# Editing a minibinder against a Streptomyces Aha1-family protein

Our target is an Activator of HSP90 ATPase 1 family protein from Streptomyces, or possibly one domain of it: MPVGLTQDAGWEIGVSKTLPLPVAVVWDFLMSPEGLSLWLGPGAALPAEGDAALRSLRPRDRVRLSYGETVLQVAVSPAGDGRTVLRFHQEHMESAEERERQRAHWKGVMATIVRRVGE

Our starting point is this 67-residue minibinder: MYEVFKRERRTYKGYDVRPIYSRYDDLDDDEPYYYVRFYYEKDGKKHDNLVFVDKISEAVNEVLKFL

Folding the sequences together gives this model.
Amino acid sequence: MPVGLTQDAGWEIGVSKTLPLPVAVVWDFLMSPEGLSLWLGPGAALPAEGDAALRSLRPRDRVRLSYGETVLQVAVSPAGDGRTVLRFHQEHMESAEERERQRAHWKGVMATIVRRVGE
Amino acid sequence: MYEVFKRERRTYKGYDVRPIYSRYDDLDDDEPYYYVRFYYEKDGKKHDNLVFVDKISEAVNEVLKFL
């Protein structure tokens, strides 16, 4: 089975980085208007509570949402010494080509987040 | 994805849960990670979720937090 292809969830990709900031700080940035604009697009907001597109939300832990025809999960977890692992995981992509485009996209988003939180 | 893929059907908190255990290893990540994709039905509706774990032994506890 090709790298990134699943039996049940289409093509998937994950991008992660360990950030030198506490979980609450990273999460609150991700949920801020600036943060949401970076990873969901300009002017974006999470789906409202009760909307089926908001599949799971645990504040300061993870959010899982419908992302077009795909599924996106953003998660934070403690990495020790006041650090945080930030993960973007996308699944149900329809092709290897889409997977590679989304891999590049999430790497770019991650790089921007890393730069912004380090300022 | 190279790790042995496990599927099982379990009852947790009265729900019929079907976890799928995987290791995801991509050379561009800081480190490989494990995740558990799981499916269950509640009130006639199908649900799915995914939790990240550092060790497979943590998987059940992380799944239970969503149930």

The site is a sheet face on the target, carrying E12, Q73, A75, H89 and E91, with many arginines in and around it, including R99 and R103 on a helix. The binder meets it with its own sheet, an acidic loop and the end of a helix.

Every structure and binding effect here is computed, and none has been tested experimentally. Each round edits the best design so far, which we'll call the parent sequence.

## 1. D26→Y

The D26→Y variant is predicted to bind about as strongly as the parent sequence. In the binder's acidic loop, aspartate forms salt bridges with target R99 and R103. Tyrosine instead lies against target G14, V15 and S16, hydrogen-bonding to the backbone there. The new contacts may offset the lost ones. We keep D26.

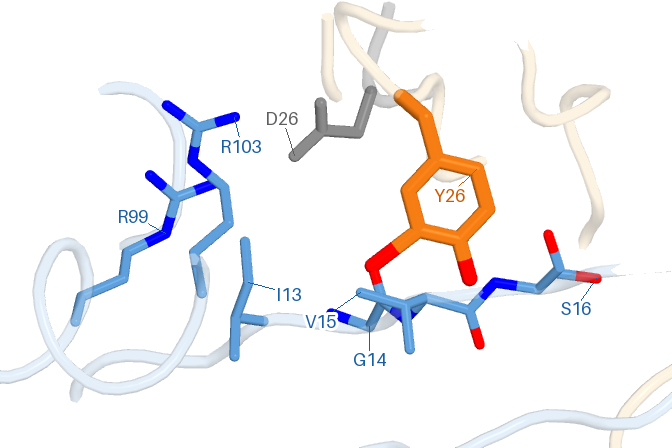
D26→Y near target G14, V15, R99 and R103, with the old side chain gray, the new one orange and target residues blue. Here and below, any dashes link polar atoms that lie close in one sampled model; only those that persist from model to model count as bonds in the text.

## 2. Y24→L

Predicted affinity after Y24→L is essentially unchanged. On the binder's third strand, tyrosine rests against target I13 and G14, which the smaller leucine only grazes. Binder D26 also loses its bridge to target R103, while binder F66 gains a backbone hydrogen bond to target R58, perhaps compensating. Y24 stays.

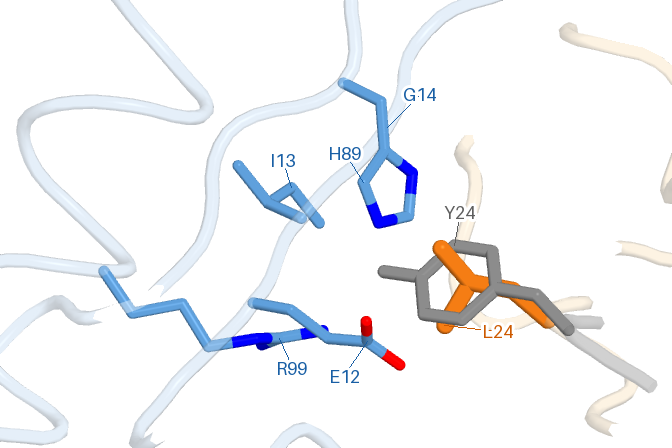
Y24→L beside target I13, G14 and H89.

## 3. D29→V

Variant D29→V, modelled against the target, shows a gain in affinity. This loop aspartate hardly reaches target S16, whereas valine settles against it. Its neighbours engage too: binder L27 meets target R103, and binder D28 touches target V15 and pairs backbone to backbone with S16. Valine favors an extended backbone, which may align the loop with the target's strand. We carry V29 forward.

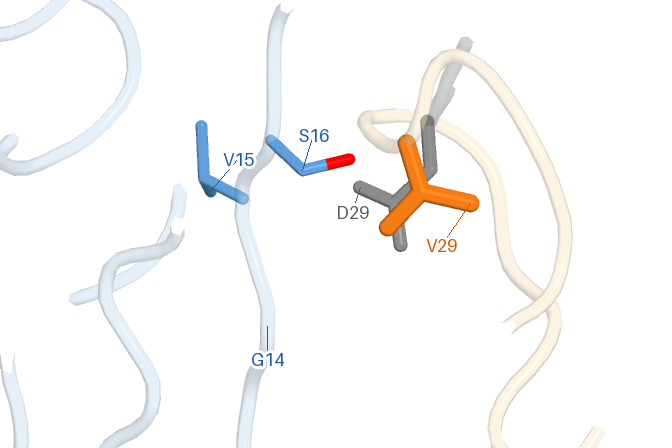
D29→V alongside target G14, V15 and S16.

## 4. D26→E

The D26→E variant is expected to bind less strongly. The charge is the same, but the longer glutamate bridges only to target R99, where aspartate also holds R103. Binder L27 loses R103 as well. Unlike tyrosine earlier, glutamate seems to offer nothing in exchange, so we drop it.

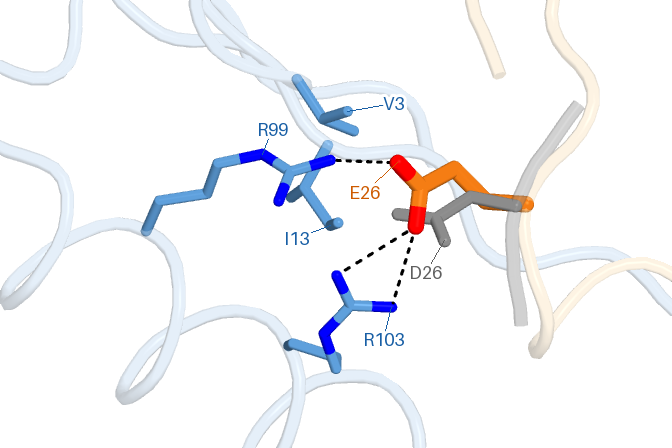
D26→E near target R99 and R103.

## 5. Y35→Q, L50→F and F52→W

Predicted affinity after Y35→Q, L50→F and F52→W is sharply reduced. In the parent sequence, these sheet residues cover the middle of the site: Y35 hydrogen-bonds to target E12, L50 lies against target Q73, and F52 touches target Q73, A75, R87 and H89. The variant cannot be placed reliably, so we have no new contacts to read. Crowding by larger rings is plausible, but we can't single out an edit. None is kept.

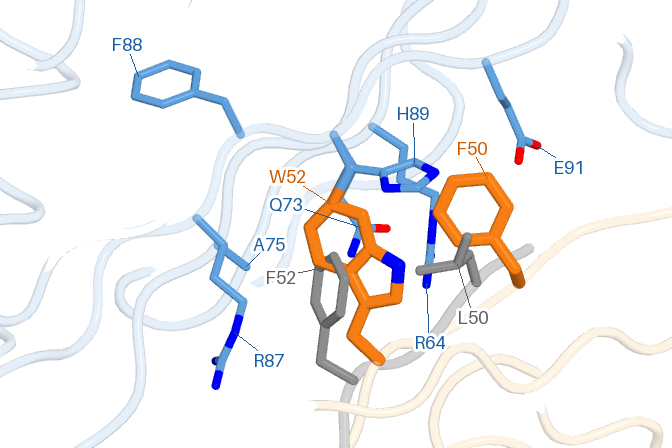
F52→W and L50→F among target Q73, A75, R87 and H89.

## 6. R37→L

Variant R37→L shows a computed loss in affinity. From the binder's fourth strand, arginine touches target A9 and bridges to E12 and E91. Leucine still touches E91 but cannot pair with either charge, which likely explains the loss. We keep R37.

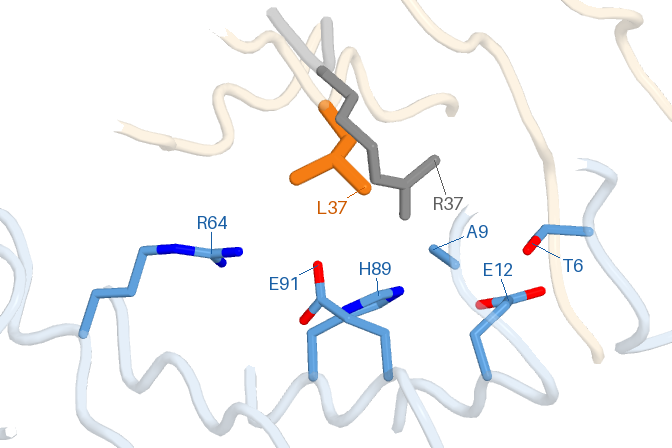
R37→L facing target A9, E12 and E91.

## 7. R18→K and D30→E

The variant with R18→K and D30→E is predicted to bind more strongly. Binder position 18, on the third strand, makes no lasting contact with the target either way. In the loop, glutamate keeps aspartate's contacts along target S16, K17 and T18, and adds packing and another hydrogen bond at T18. That extra reach is a plausible cause, though neither edit is tested alone. Both go forward.

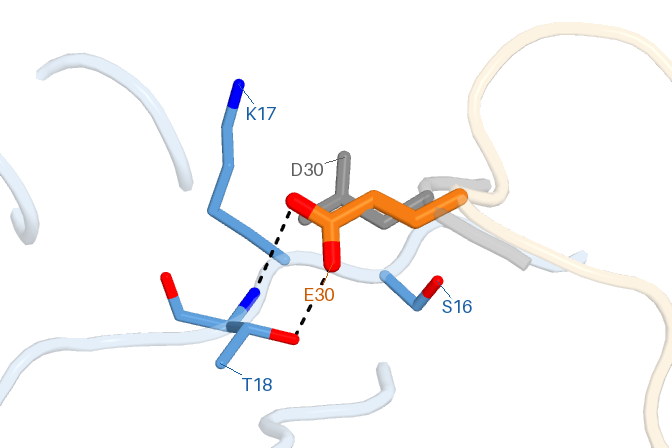
D30→E alongside target S16, K17 and T18.

## 8. F52→A

Expected affinity after F52→A is greatly reduced. From the binder's fifth strand, phenylalanine spreads across target A75, R87 and H89, while alanine's methyl group just brushes R87. Binder Y35 also loses contact with target H89. This single edit suggests that the ring is a central anchor, and we retain it.

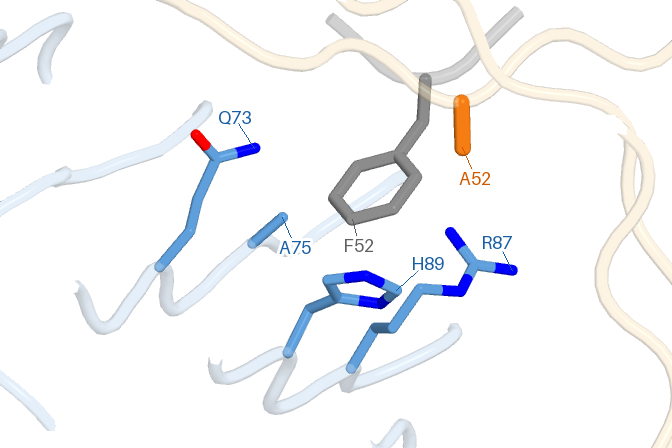
F52→A opposite target Q73, A75, R87 and H89.

## 9. M1→K and E30→K

The variant with M1→K and E30→K shows a predicted loss in affinity. The binder's first residue has no stable target contact before or after. At position 30, lysine gives up glutamate's hydrogen bonds and only skims target S16, and binder V29 loses its hold on target V15 and S16. Repulsion from target K17 may contribute, although the edits aren't separated. We keep neither.

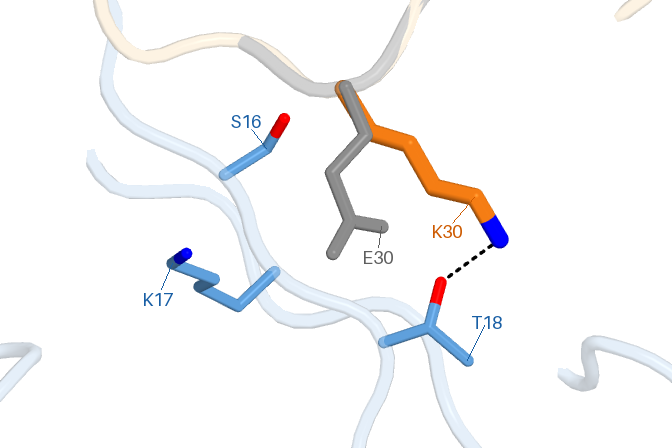
E30→K beside target S16, K17 and T18.

## 10. D26→E, L50→F and F66→M

With D26→E, L50→F and F66→M, the variant is expected to bind far less strongly. Glutamate again holds just one target arginine, this time R103. On the fifth strand, phenylalanine extends leucine's packing from target Q73 to R62, V63, R64 and A75. In the binder's helix, methionine preserves contact with target R58 and R62.

Notice that broader contact doesn't guarantee a better prediction. Round 4 makes D26→E a suspect, but we can't apportion the loss. The parent sequence stands.

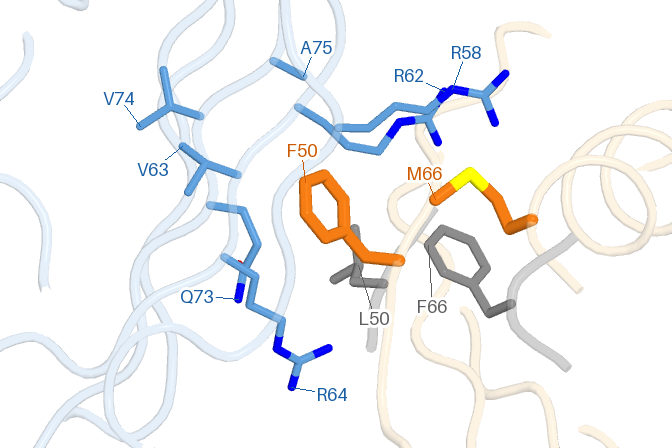
L50→F and F66→M near target R58, R62, R64 and Q73.

## 11. Y2→L, I20→V and Y35→V

Predicted affinity after Y2→L, I20→V and Y35→V is improved. Near the binder's N-terminus, leucine gives up tyrosine's contacts with target V3, G4 and L5. In the binder's sheet, V20 pulls back from target D8, and V35 loses the hydrogen bond to target E12 and most of the contact with H89.

Those losses don't explain a gain. Perhaps smaller side chains let the binder settle differently: its D54 now bridges to target R87, and its V29 reaches target G14. All three edits go forward.

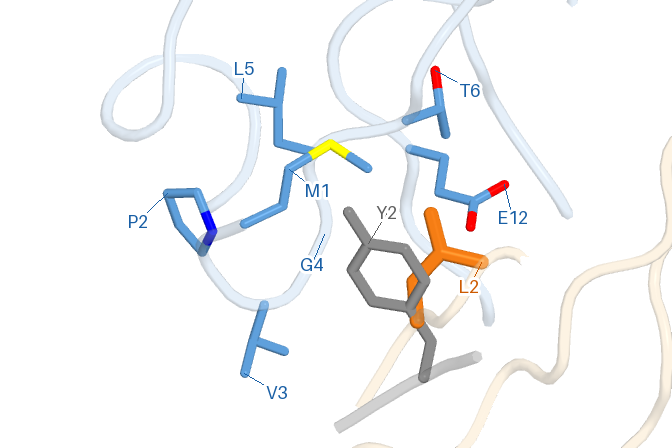
Y2→L near target V3, G4 and L5.

## 12. Y24→L

Variant Y24→L, modelled on the current parent sequence, shows a large loss in affinity. Tyrosine now lies against target E12, I13, G14 and H89, and hydrogen-bonds to R99 and the G14 backbone. Leucine keeps only the E12 contact, and binder V29 slips off target G14 and V15. Compare the neutral result in round 2: the interface seems to have grown dependent on this tyrosine, so it stays.

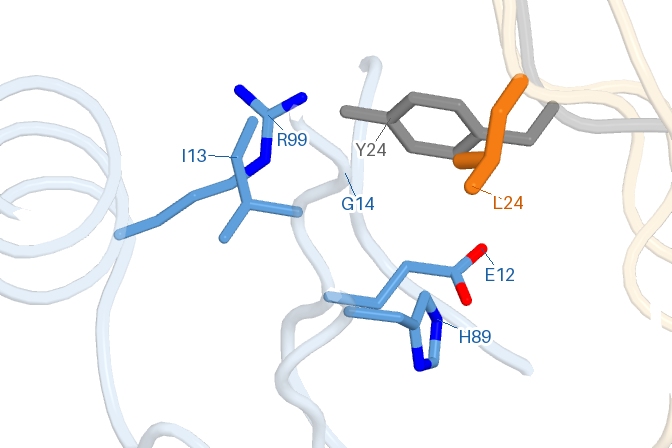
Y24→L among target E12, I13, G14, H89 and R99.

## 13. R10→K, D26→E and N49→Q

The variant with R10→K, D26→E and N49→Q is predicted to bind much less strongly. Neither residue at binder position 10, on the second strand, holds a target contact. Glutamate keeps target R99 but loses R103 and V3. On the fifth strand, asparagine hydrogen-bonds to target S56 and R62, and glutamine only to R62. Either lengthened side chain could be responsible. We discard all three edits.

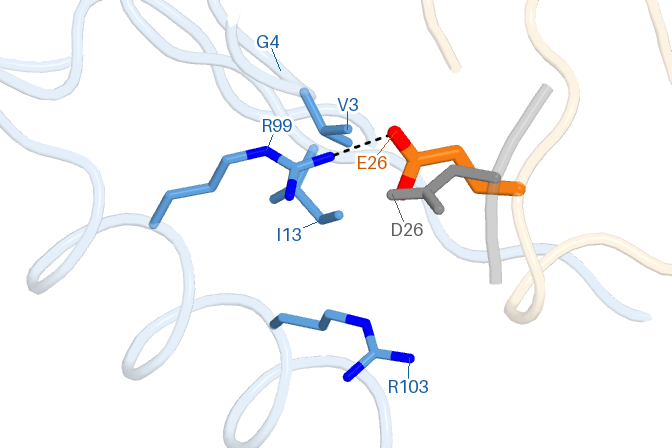
D26→E near target V3, R99 and R103.

## 14. N49→Q

Computed affinity after N49→Q alone is sharply reduced. The hydrogen bonds to target S56 and R62 give way to glancing contacts, and neighbouring binder D48 loses its bridge to target R64. The amide is the same, so one extra methylene apparently puts it out of position. This edit could suffice to explain the previous round. N49 stays.

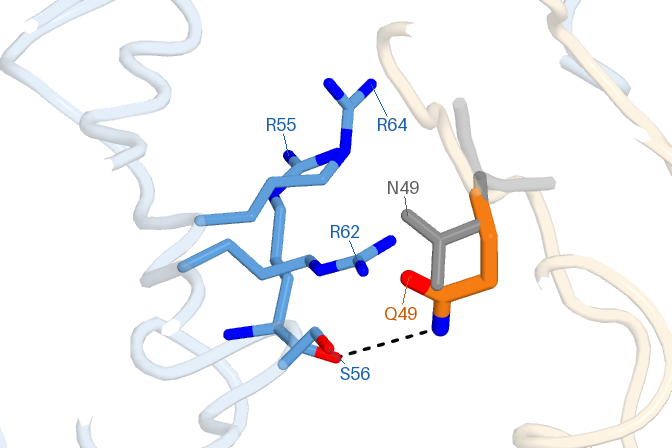
N49→Q beside target R55, S56, R62 and R64.

## 15. L2→N, R37→N and Y39→F

The variant with L2→N, R37→N and Y39→F shows a large predicted loss in affinity. Binder position 2, previously unengaged, gains a hydrogen bond to target E12, and F39, on the binder's fourth strand, makes fuller contact with target D8. But position 37 trades its bridges to target E12 and E91 for a hydrogen bond to E91. As in round 6, the missing charge is a likely contributor. None of these edits is kept.

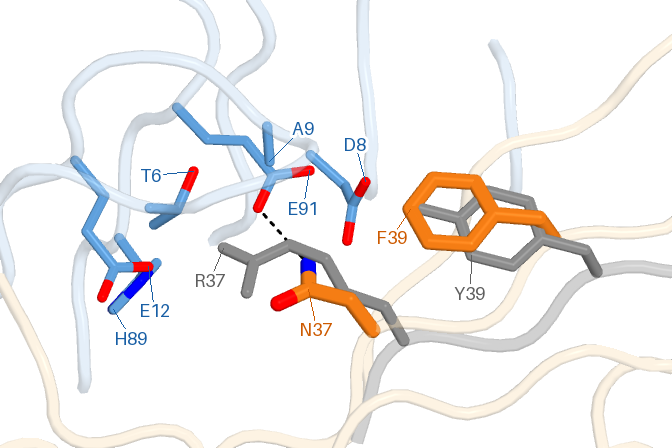
R37→N and Y39→F near target D8, E12 and E91.

## 16. D28→G and H47→Y

The variant with D28→G and H47→Y is expected to bind far less strongly. Binder position 47, on the fifth strand, has no persistent target contact in either form. In the loop, glycine preserves the backbone pairing with target S16 but loses aspartate's contact with V15 and its bridges to R103 and K107. Lost charge and a floppier loop may both matter, though D28→G isn't tested alone. We keep the parent sequence.

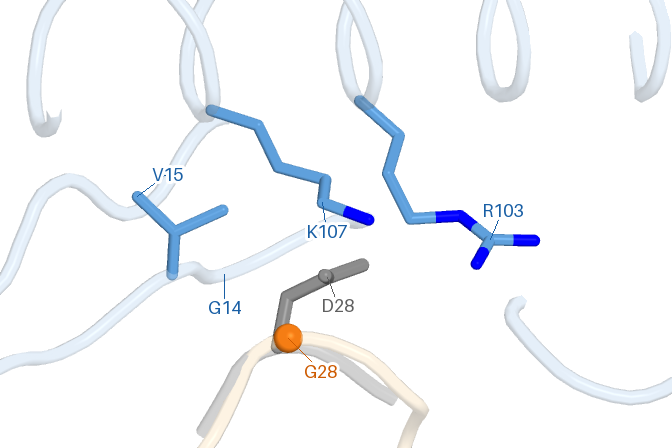
D28→G near target V15, R103 and K107.

## What this target wants from a binder

The best design overall comes from round 11: MLEVFKRERRTYKGYDVKPVYSRYDDLDVEEPYYVVRFYYEKDGKKHDNLVFVDKISEAVNEVLKFL

It carries Y2→L, R18→K, I20→V, D29→V, D30→E and Y35→V. It is predicted to bind far more strongly than the start, with a confidently modelled interface.

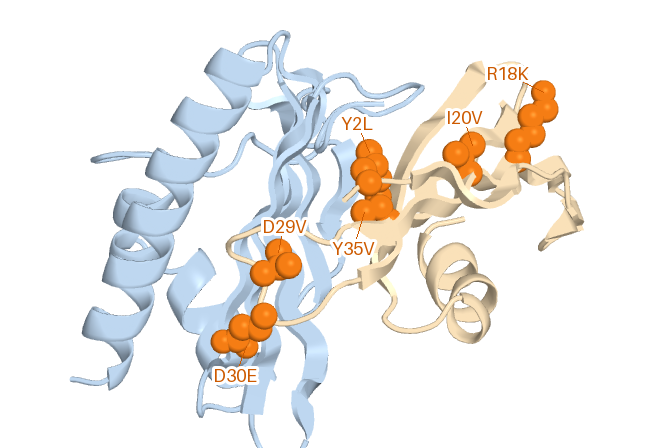
The final complex, with the target pale blue, the binder pale orange and side chains that differ from the start as orange spheres.

On the binder's sheet, the predictions favor phenylalanine at 52 over target A75, R87 and H89, arginine at 37 for target E12 and E91, and a short amide at 49 for target S56 and R62. They favor tyrosine at 24 once its ring and hydroxyl are both engaged. Smaller residues at 2, 20 and 35 are supported only as a group.

In the binder's loop, they favor aspartates at 26 and 28, facing the target's basic helix, followed by valine at 29 and glutamate at 30 along the target's strand. The evidence for 28 and 30 comes from paired edits, and tyrosine at 26 is tolerated in the starting design.

They argue against shrinking binder F52 to alanine, neutralizing R37 and, less certainly, removing or reversing the charges at 28 and 30. They also argue against lengthening D26 to glutamate or N49 to glutamine: against this target, a polar group's reach appears to matter as much as its chemistry.